Student: How can an antibody grip a site where acidic side chains on a helix lie beside hydrophobic patches, exposed backbone and lysines? The target is an HMA domain-containing protein from Ktedonobacteraceae.

Target sequence: MQETTKLTLPKIGCQGCMNKVTNAITNLPGVEIVQTDVPAKAVVIRYAPEQVTLAQIEGELEKVKHIIGSAEPYTIQA

Starting antibody Fv: VH: EVQLVESGGGLVQPGGSLRLSCAASGFTFGNSRMNWVRQAPGKGLEWVANISISGGFKYYVDSVRGRFTISRDNAKNSLYLQMNSLRAEDTAVYYCARAQYDKVGDGYELIAYWGQGTLVTVSS VL: DIQMTQSPSTLSASVGDRVTITCRASQSIDDELAWYQQKPRKAPKLLIYKASSLYSGVPSRFSGSGSGTEFTLTISSLQPDDFATYYCQQDDPLRRTFGGGTKVEIK

Predicted starting complex, target first:
């Protein structure tokens, strides 16, 4: 079903970069932005891996000159 | 413990081919970008190639573009370098290296984990 | 392409000396620079990243400074274990360019 994943994007430097990243990711239907952290260069997304792959997310990020440095499971604080 | 073990090096004639492998353990392989770095005998380090976490995006130094192909199999925790049309100048120890991030969480990519290297000799 | 020029190429020093190695980039790379130590027949070991940040487990006698085009690695008091070759590297995730290396020889 849906997974929550923390992406670290080493080329993020400012809020403007983060905005480009989140806009690119949300071009994929079914991907939700849960939170962002510019100092940590991180974005937490929610998506269904059977419907959207990390490869597709990488593809959208490459269009705006960003890369995924790492992807990790993320536990949302209740 | 993070471990990276290269294999597949050896002696090959100019124009020949070799495939290097790197077996990874001690971390979630599919979450890390991976690199090949080489060092000719008695010379400095040269970055050769890197590959994205999904394997879909690959980058090469100009001297190997069109001859070398980096690839990965995340199900087998393995990184590969297919080397074709080998030249004497490709003689080097080839290192597998893992990209990671400092636990301080500043989002800066580090290359702190390296394999032992595998020697490729291209000679008649 | 960015070119990284290290100096000196070889350096002789005694235990206890302060050692300084310089790296120059052909154009500005901000703070995107790493330093590595390599001993004979061993893989490189990361010392410094982001020009001045000390990697975990690296002795505090190592320090890095600089930004833009000029960078320095300093060993405040050389130890016998510090005999090695040192490399700077432009720390760009997509293009990682190494300097030519500086061999530090213990007198």
């Amino acid at each position: 079903m849906q997974e929550t994943t923390k992406l670290t994007l080493p080329k993020i430097g400012c809020q403007g970069c983060m905005n480009k990243v989140t806009n690119a990711i949300t071009n994929l239907p079914g991907v939700e932005i849960v939170q962002t952290d510019v100092p940590a260069k991180a974005v937490v997304i929610r998506y269904a891996p059977e419907q959207v792959t990390l490869a597709q997310i990488e593809g959208e990020l490459e269009k705006v000159k960003h890369i995924i440095g790492s992807a990790e499971p993320y536990t949302i604080q209740a | 413990e993070v471990q990276l073990v290269e294999s597949g090096g050896g002696l090959v004639q100019p124009g020949g081919s070799l495939r290097l492998s790197c077996a990874a353990s001690g971390f979630t392989f599919g979450n890390s970008r991976m690199n090949w770095v080489r060092q000719a005998p008695g010379k400095g380090l040269e970055w050769v190639a890197n590959i994205s976490i999904s394997g879909g995006f690959k980058y090469y130094v100009d001297s190997v573009r069109g001859r070398f192909t980096i690839s990965r199999d995340n199900a087998k925790n393995s990184l590969y370098l297919q080397m074709n049309s080998l030249r004497a100048e490709d003689t080097a120890v080839y290192y597998c290296a893992r990209a990671q991030y400092d636990k301080v969480g500043d989002g800066y990519e580090l290359i702190a984990y390296w394999g032992q290297g595998t020697l490729v000799t291209v000679s008649s | 392409d960015i070119q990284m020029t290290q100096s000196p190429s070889t350096l002789s020093a005694s235990v206890g000396d302060r050692v300084t190695i310089t790296c120059r980039a052909s154009q500005s790379i901000d703070d995107e620079l790493a330093w590595y130590q390599q001993k004979p027949r061993k893989a490189p070991k990361l010392l410094i990243y982001k020009a001045s940040s000390l990697y975990s487990g690296v002795p505090s006698r190592f320090s890095g400074s600089g930004s833009g085009t000029e960078f320095t690695l300093t060993i405040s008091s050389l130890q016998p274990d510090d005999f090695a070759t040192y490399y700077c590297q432009q720390d760009d995730p997509l293009r990682r360019t190494f300097g030519g290396g500086t061999k530090v020889e213990i007198k």

Tutor: It has to satisfy the polar groups it buries while covering the nonpolar ones. The structures and outcomes we discuss are all computed predictions about the interface, not measurements. Numbering runs sequentially along each chain, and each mutant is built on, and compared with, the current lead.

Student: What do heavy-chain S54N and F57E in CDR-H2 do, with G107R in CDR-H3?

Tutor: Predicted binding is much weaker. Heavy-chain Ser54 normally hydrogen-bonds to target Glu58, and heavy-chain Phe57 lies across target Glu58, Gly59 and Glu62. The mutant cannot be placed reliably, so repulsion between its new glutamate and that acidic helix is only a possibility.

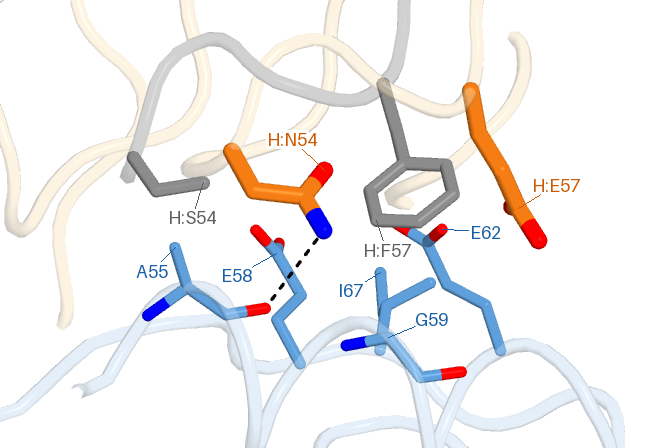
Heavy-chain S54N and F57E near target Glu58 and Glu62, with old side chains gray, new ones orange and target residues blue. Here and below, any dashes link polar atoms that lie close in one sampled model; the text goes by what most predictions agree on, which may be fewer bonds.

Student: And heavy-chain N31S alone, in CDR-H1?

Tutor: It is predicted to be neutral. Asparagine rests against target Ala71 and hydrogen-bonds to its backbone; serine makes a backbone-to-backbone bond there, which may compensate. The starting design remains the current lead.

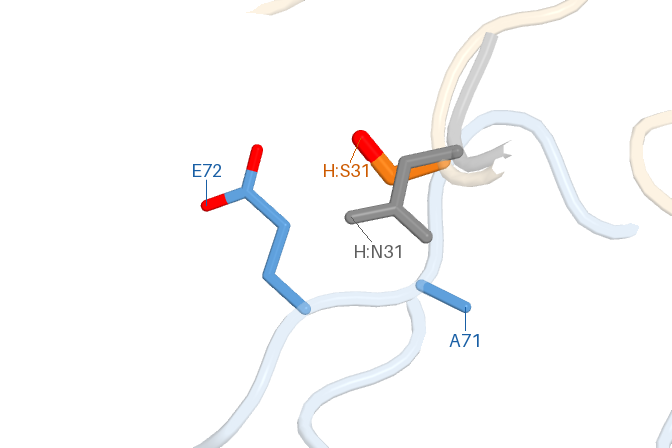
Heavy-chain N31S beside target Ala71 and Glu72.

Student: What about heavy-chain Y101M, D106G and E109L, all in CDR-H3?

Tutor: Predicted binding is improved, and all three carry forward. Methionine keeps tyrosine's contacts with target Thr8, Pro10 and Gly69, though not Ser70, while glycine stays peripheral. Leucine settles against target Pro10 and Gly69, which glutamate only grazes. Covering that nonpolar patch may outweigh a lost salt bridge between light-chain Asp92 and target Lys11, but no single substitution can take the credit.

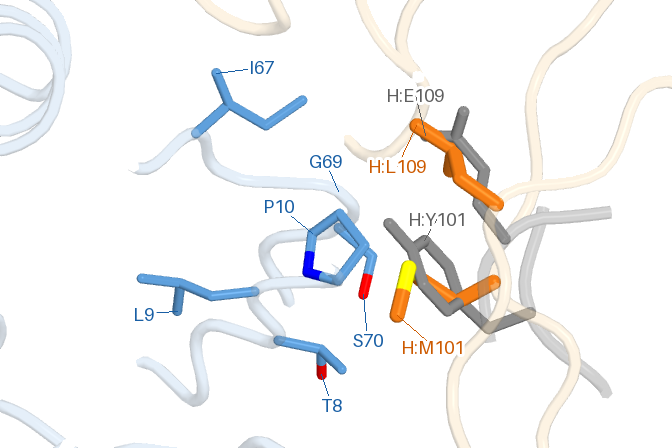
Heavy-chain Y101M and E109L around target Thr8, Pro10 and Gly69.

Student: How do heavy-chain N31S, F57N and M101F fare?

Tutor: They are computed to be strongly unfavorable. Serine now hardly reaches target Ala71, asparagine retains only Glu62 on the target helix, and the new phenylalanine lacks methionine's contact with target Gly69. Packing thins in all three places, so the blame may be shared.

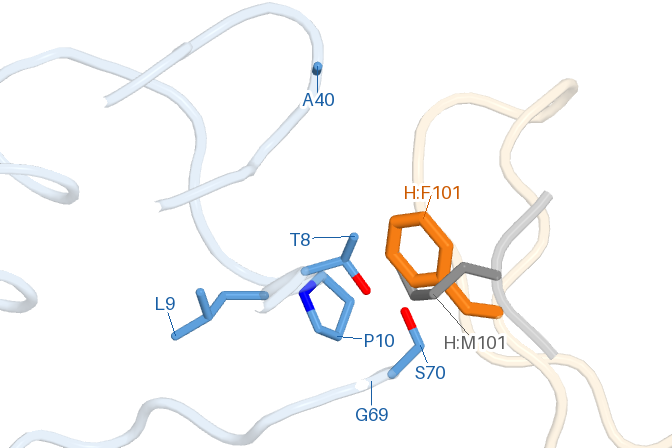
Heavy-chain M101F near target Thr8, Pro10 and Gly69.

Student: Suppose heavy-chain I53N, in CDR-H2, comes with the reversions G106D and L109E?

Tutor: Predicted binding is sharply reduced, with no dependable model of the complex. In the current lead, heavy-chain Ile53 nestles against target Leu54, Ile68 and Ser70. Making both it and heavy-chain Leu109 polar plausibly removes two hydrophobic footholds.

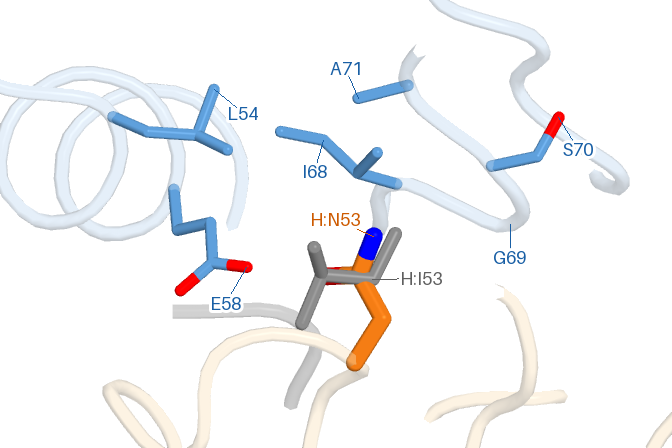
Heavy-chain I53N among target Leu54, Ile68 and Ser70.

Student: What of heavy-chain I53M and G107F with light-chain E32L, in CDR-L1?

Tutor: The predicted effect is strongly negative. Methionine keeps target Ile68 but loses Leu54 and Ser70, and the light-chain substitution removes a salt bridge to target Lys11. Phenylalanine gains contacts with target Thr8, Ala40 and Lys41, apparently without compensating.

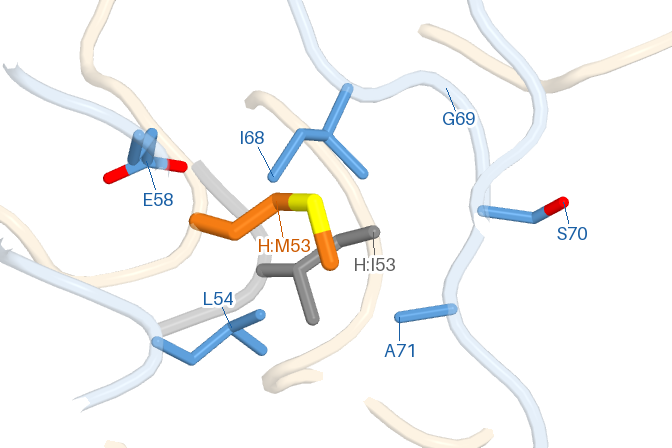
Heavy-chain I53M facing target Leu54, Ile68 and Ser70.

Student: And heavy-chain S54H with G106K?

Tutor: This pair is predicted to be highly deleterious. Histidine still meets target Leu54, but loses Ala55 and both of serine's hydrogen bonds to target Glu58. Lysine merely brushes the target, so the lost bonds seem the likelier cause.

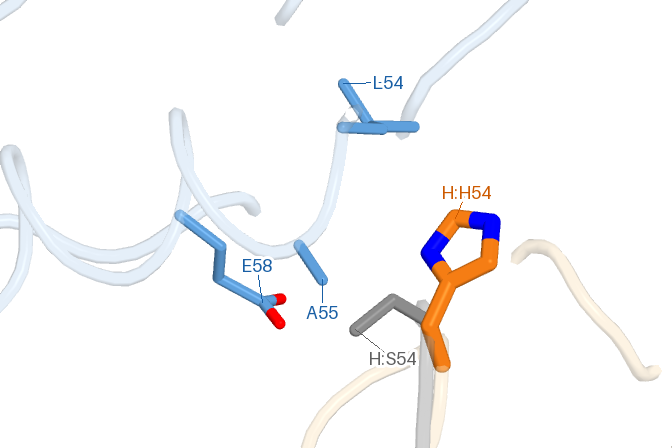
Heavy-chain S54H beside target Leu54, Ala55 and Glu58.

Student: What happens with heavy-chain I53T and F57Y?

Tutor: Predicted binding is far weaker, and the mutant's placement is uncertain. Threonine offers less hydrocarbon to target Leu54 and Ile68, while tyrosine adds a hydroxyl to the ring lying along the target helix. Either could matter.

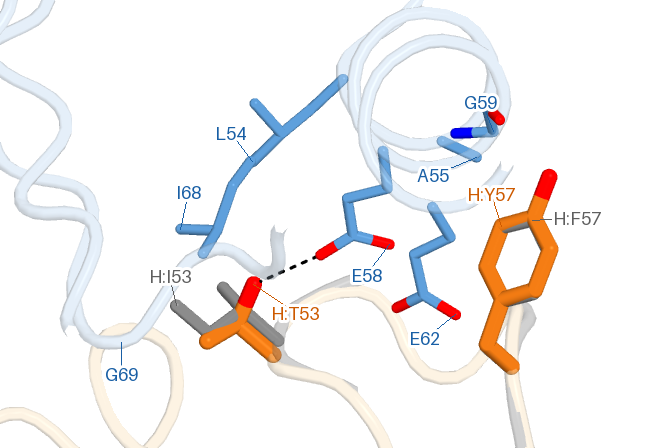
Heavy-chain I53T and F57Y near target Leu54, Glu58, Glu62 and Ile68.

Student: How about heavy-chain G56A, in CDR-H2?

Tutor: It is computed to be favorable and joins the current lead. Glycine only skims target Glu58, whereas alanine rests against target Ala55. Its methyl may fill a small gap or steady the loop. Elsewhere, heavy-chain Lys103 gains a salt bridge to target Glu72.

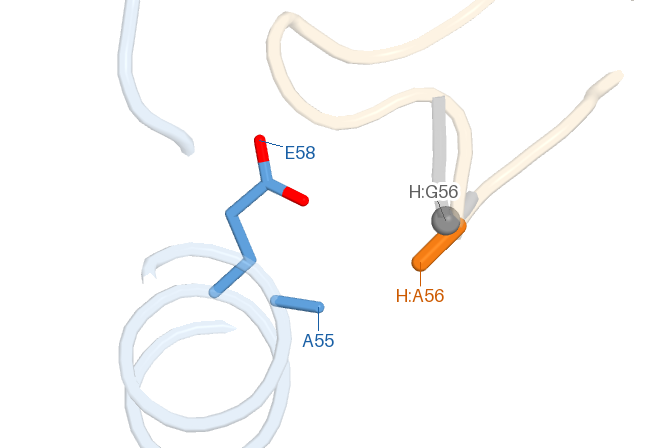
Heavy-chain G56A next to target Ala55 and Glu58.

Student: What do heavy-chain R33F, in CDR-H1, and L109F do together?

Tutor: They greatly reduce predicted binding. Heavy-chain Phe33 keeps arginine's contact with target Ile67, which heavy-chain Phe109 now reaches too. However, other heavy-chain residues lose contacts with target Leu54, Ser70 and Ala71, suggesting that the rings shift the overall fit.

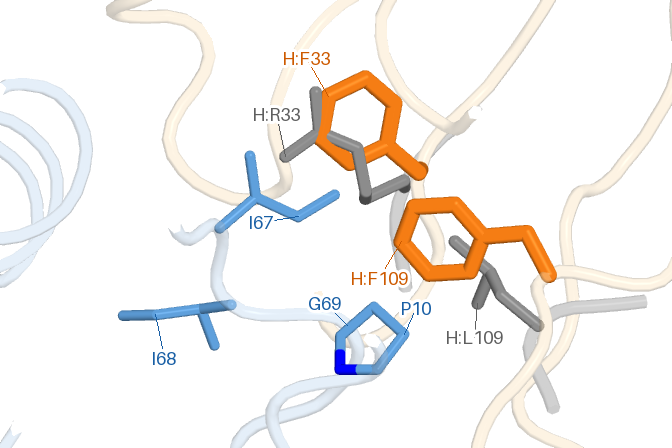
Heavy-chain R33F and L109F around target Pro10, Ile67 and Gly69.

Student: And heavy-chain S54R with light-chain P93Q, in CDR-L3?

Tutor: That mutant is computed to be very unfavorable. Arginine keeps the backbone hydrogen bond to target Glu58 but loses the side-chain one, and forms no salt bridge despite its charge. Glutamine retains target Pro10 but gives up proline's contact with target Lys11.

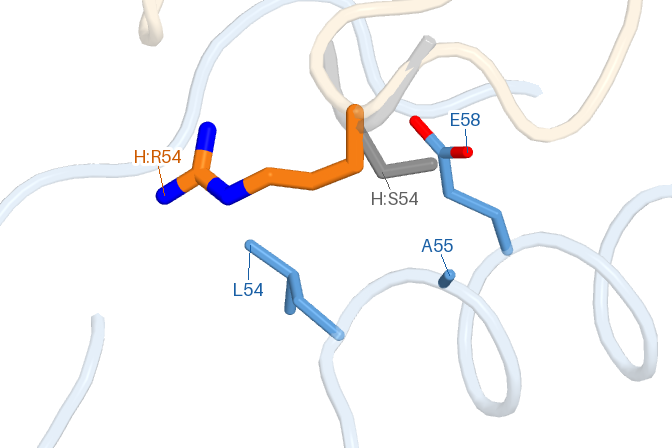
Heavy-chain S54R near target Leu54, Ala55 and Glu58.

Student: What follows from heavy-chain N31P and S54L plus light-chain P93W?

Tutor: Much weaker predicted binding, with no trustworthy bound arrangement. The proline and leucine side chains cannot hydrogen-bond to target Ala71 and Glu58, and tryptophan may crowd target Pro10 and Lys11, but that is inference from chemistry alone.

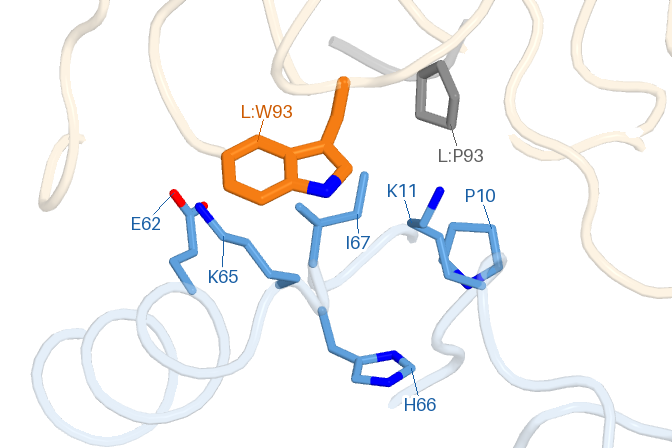
Light-chain P93W near target Pro10, Lys11 and Ile67.

Student: What does heavy-chain L109F do by itself?

Tutor: Its predicted effect is negative. Both side chains touch target Pro10 and Gly69, so the contacts do not explain the difference. Leucine's shape may simply fit better.

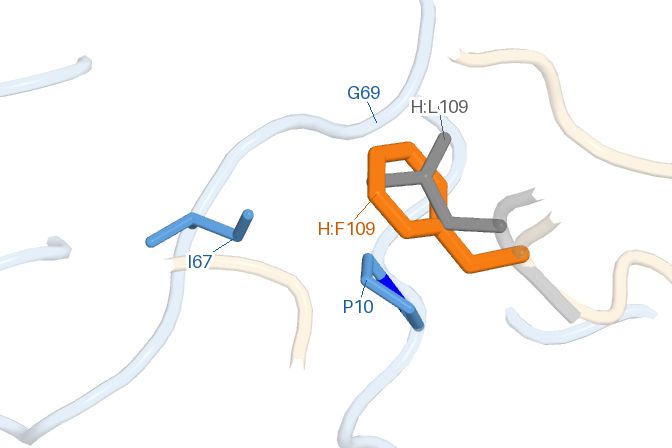
Heavy-chain L109F beside target Pro10, Ile67 and Gly69.

Student: How do heavy-chain R33L, S52K and M101T turn out?

Tutor: Together they are predicted to be strongly deleterious. In CDR-H2, lysine trades serine's hydrogen bond to target Glu58 for a salt bridge to target Glu62 and contact with Ile67. Leucine meets target Gly69 instead of Ile67, and threonine adds a hydrogen bond to target Ser70. The new polar contacts may not make up for disturbing Glu58.

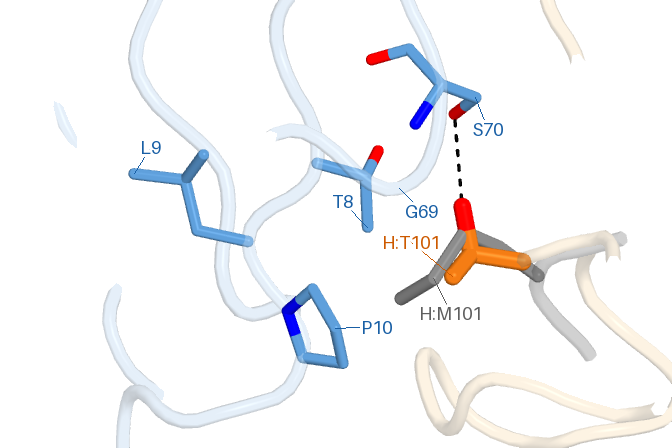
Heavy-chain M101T near target Thr8, Pro10 and Ser70.

Student: What about heavy-chain S52H and G106N?

Tutor: Predicted binding is greatly reduced, and no reliable complex emerges. Heavy-chain Gly106 scarcely meets the target, so I suspect that histidine is too bulky to replace serine beside target Glu58.

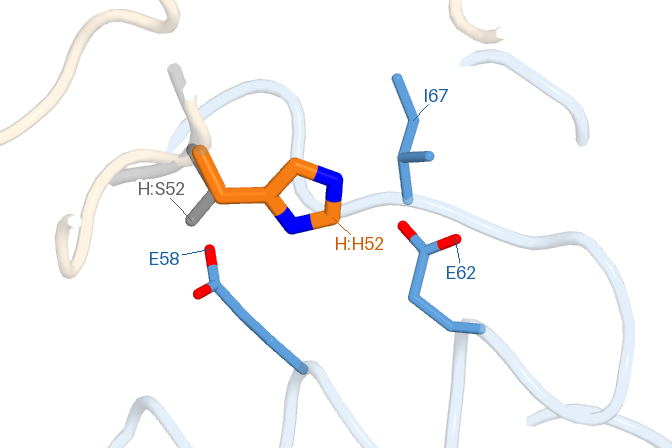
Heavy-chain S52H near target Glu58, Glu62 and Ile67.

Student: And heavy-chain I53L with M101T?

Tutor: The pair is predicted to be beneficial, and both are kept. Leucine preserves isoleucine's contacts, including the backbone hydrogen bond to target Glu58, and also reaches target Ala71. Threonine keeps target Thr8, gives up Pro10 and Gly69, and hydrogen-bonds to Ser70. The salt bridge to target Glu72 disappears. Either substitution, or both, could supply the gain.

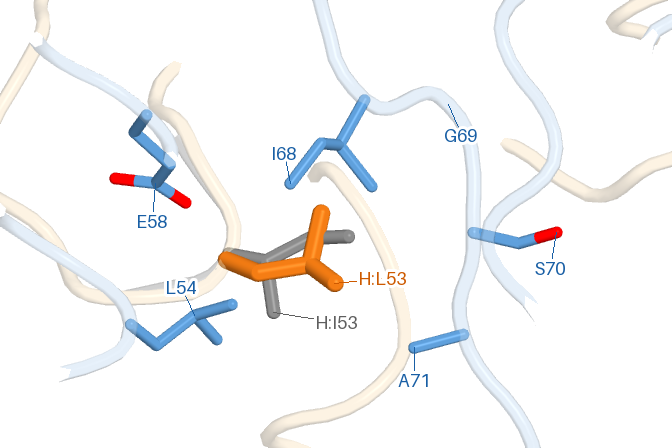
Heavy-chain I53L among target Leu54, Ile68, Ser70 and Ala71.

Student: Which design comes out best overall?

Tutor: The one carrying heavy-chain I53L, G56A, Y101T, D106G and E109L. Its predicted binding is much stronger than the starting design's, and its interface is confidently modelled.

Final sequence: VH: EVQLVESGGGLVQPGGSLRLSCAASGFTFGNSRMNWVRQAPGKGLEWVANISLSGAFKYYVDSVRGRFTISRDNAKNSLYLQMNSLRAEDTAVYYCARAQTDKVGGGYLLIAYWGQGTLVTVSS VL: DIQMTQSPSTLSASVGDRVTITCRASQSIDDELAWYQQKPRKAPKLLIYKASSLYSGVPSRFSGSGSGTEFTLTISSLQPDDFATYYCQQDDPLRRTFGGGTKVEIK

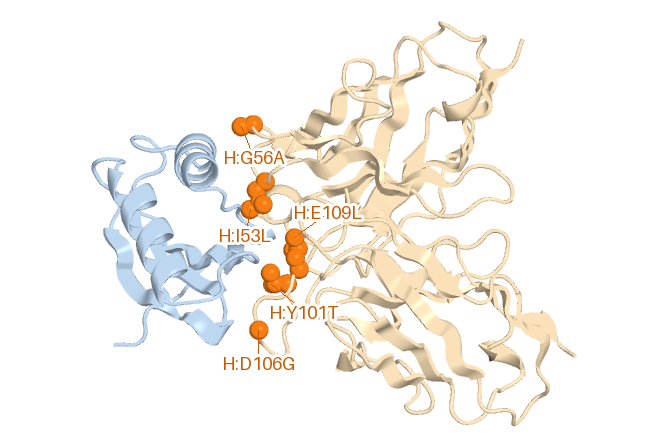
The final complex, with the target pale blue, the binder pale orange and side chains that differ from the start as orange spheres.

Student: So what does this target want from a binder?

Tutor: The predictions favor small hydrogen-bonding side chains, heavy-chain Ser52 and Ser54, around target Glu58. Along that helix, they favor heavy-chain Ala56 and Phe57, with heavy-chain Tyr59 hydrogen-bonding to target Glu62. Branched aliphatic residues suit the nonpolar patches: heavy-chain Leu53 against target Leu54 and Ile68, and heavy-chain Leu109 against target Pro10 and Gly69. Heavy-chain Asn31, Arg33 and Thr101 supply hydrogen bonds to target Ala71, Ile68 and Ser70 respectively, while light-chain Pro93 and Leu94 cover target Pro10 and Ile67.

They disfavor bulk at heavy-chain positions 52 and 54, even when positively charged, polar replacements at 53 and 57, and phenylalanine at 109. Most of these preferences are inferred from combined substitutions; only the gain from heavy-chain G56A and the loss from L109F are isolated.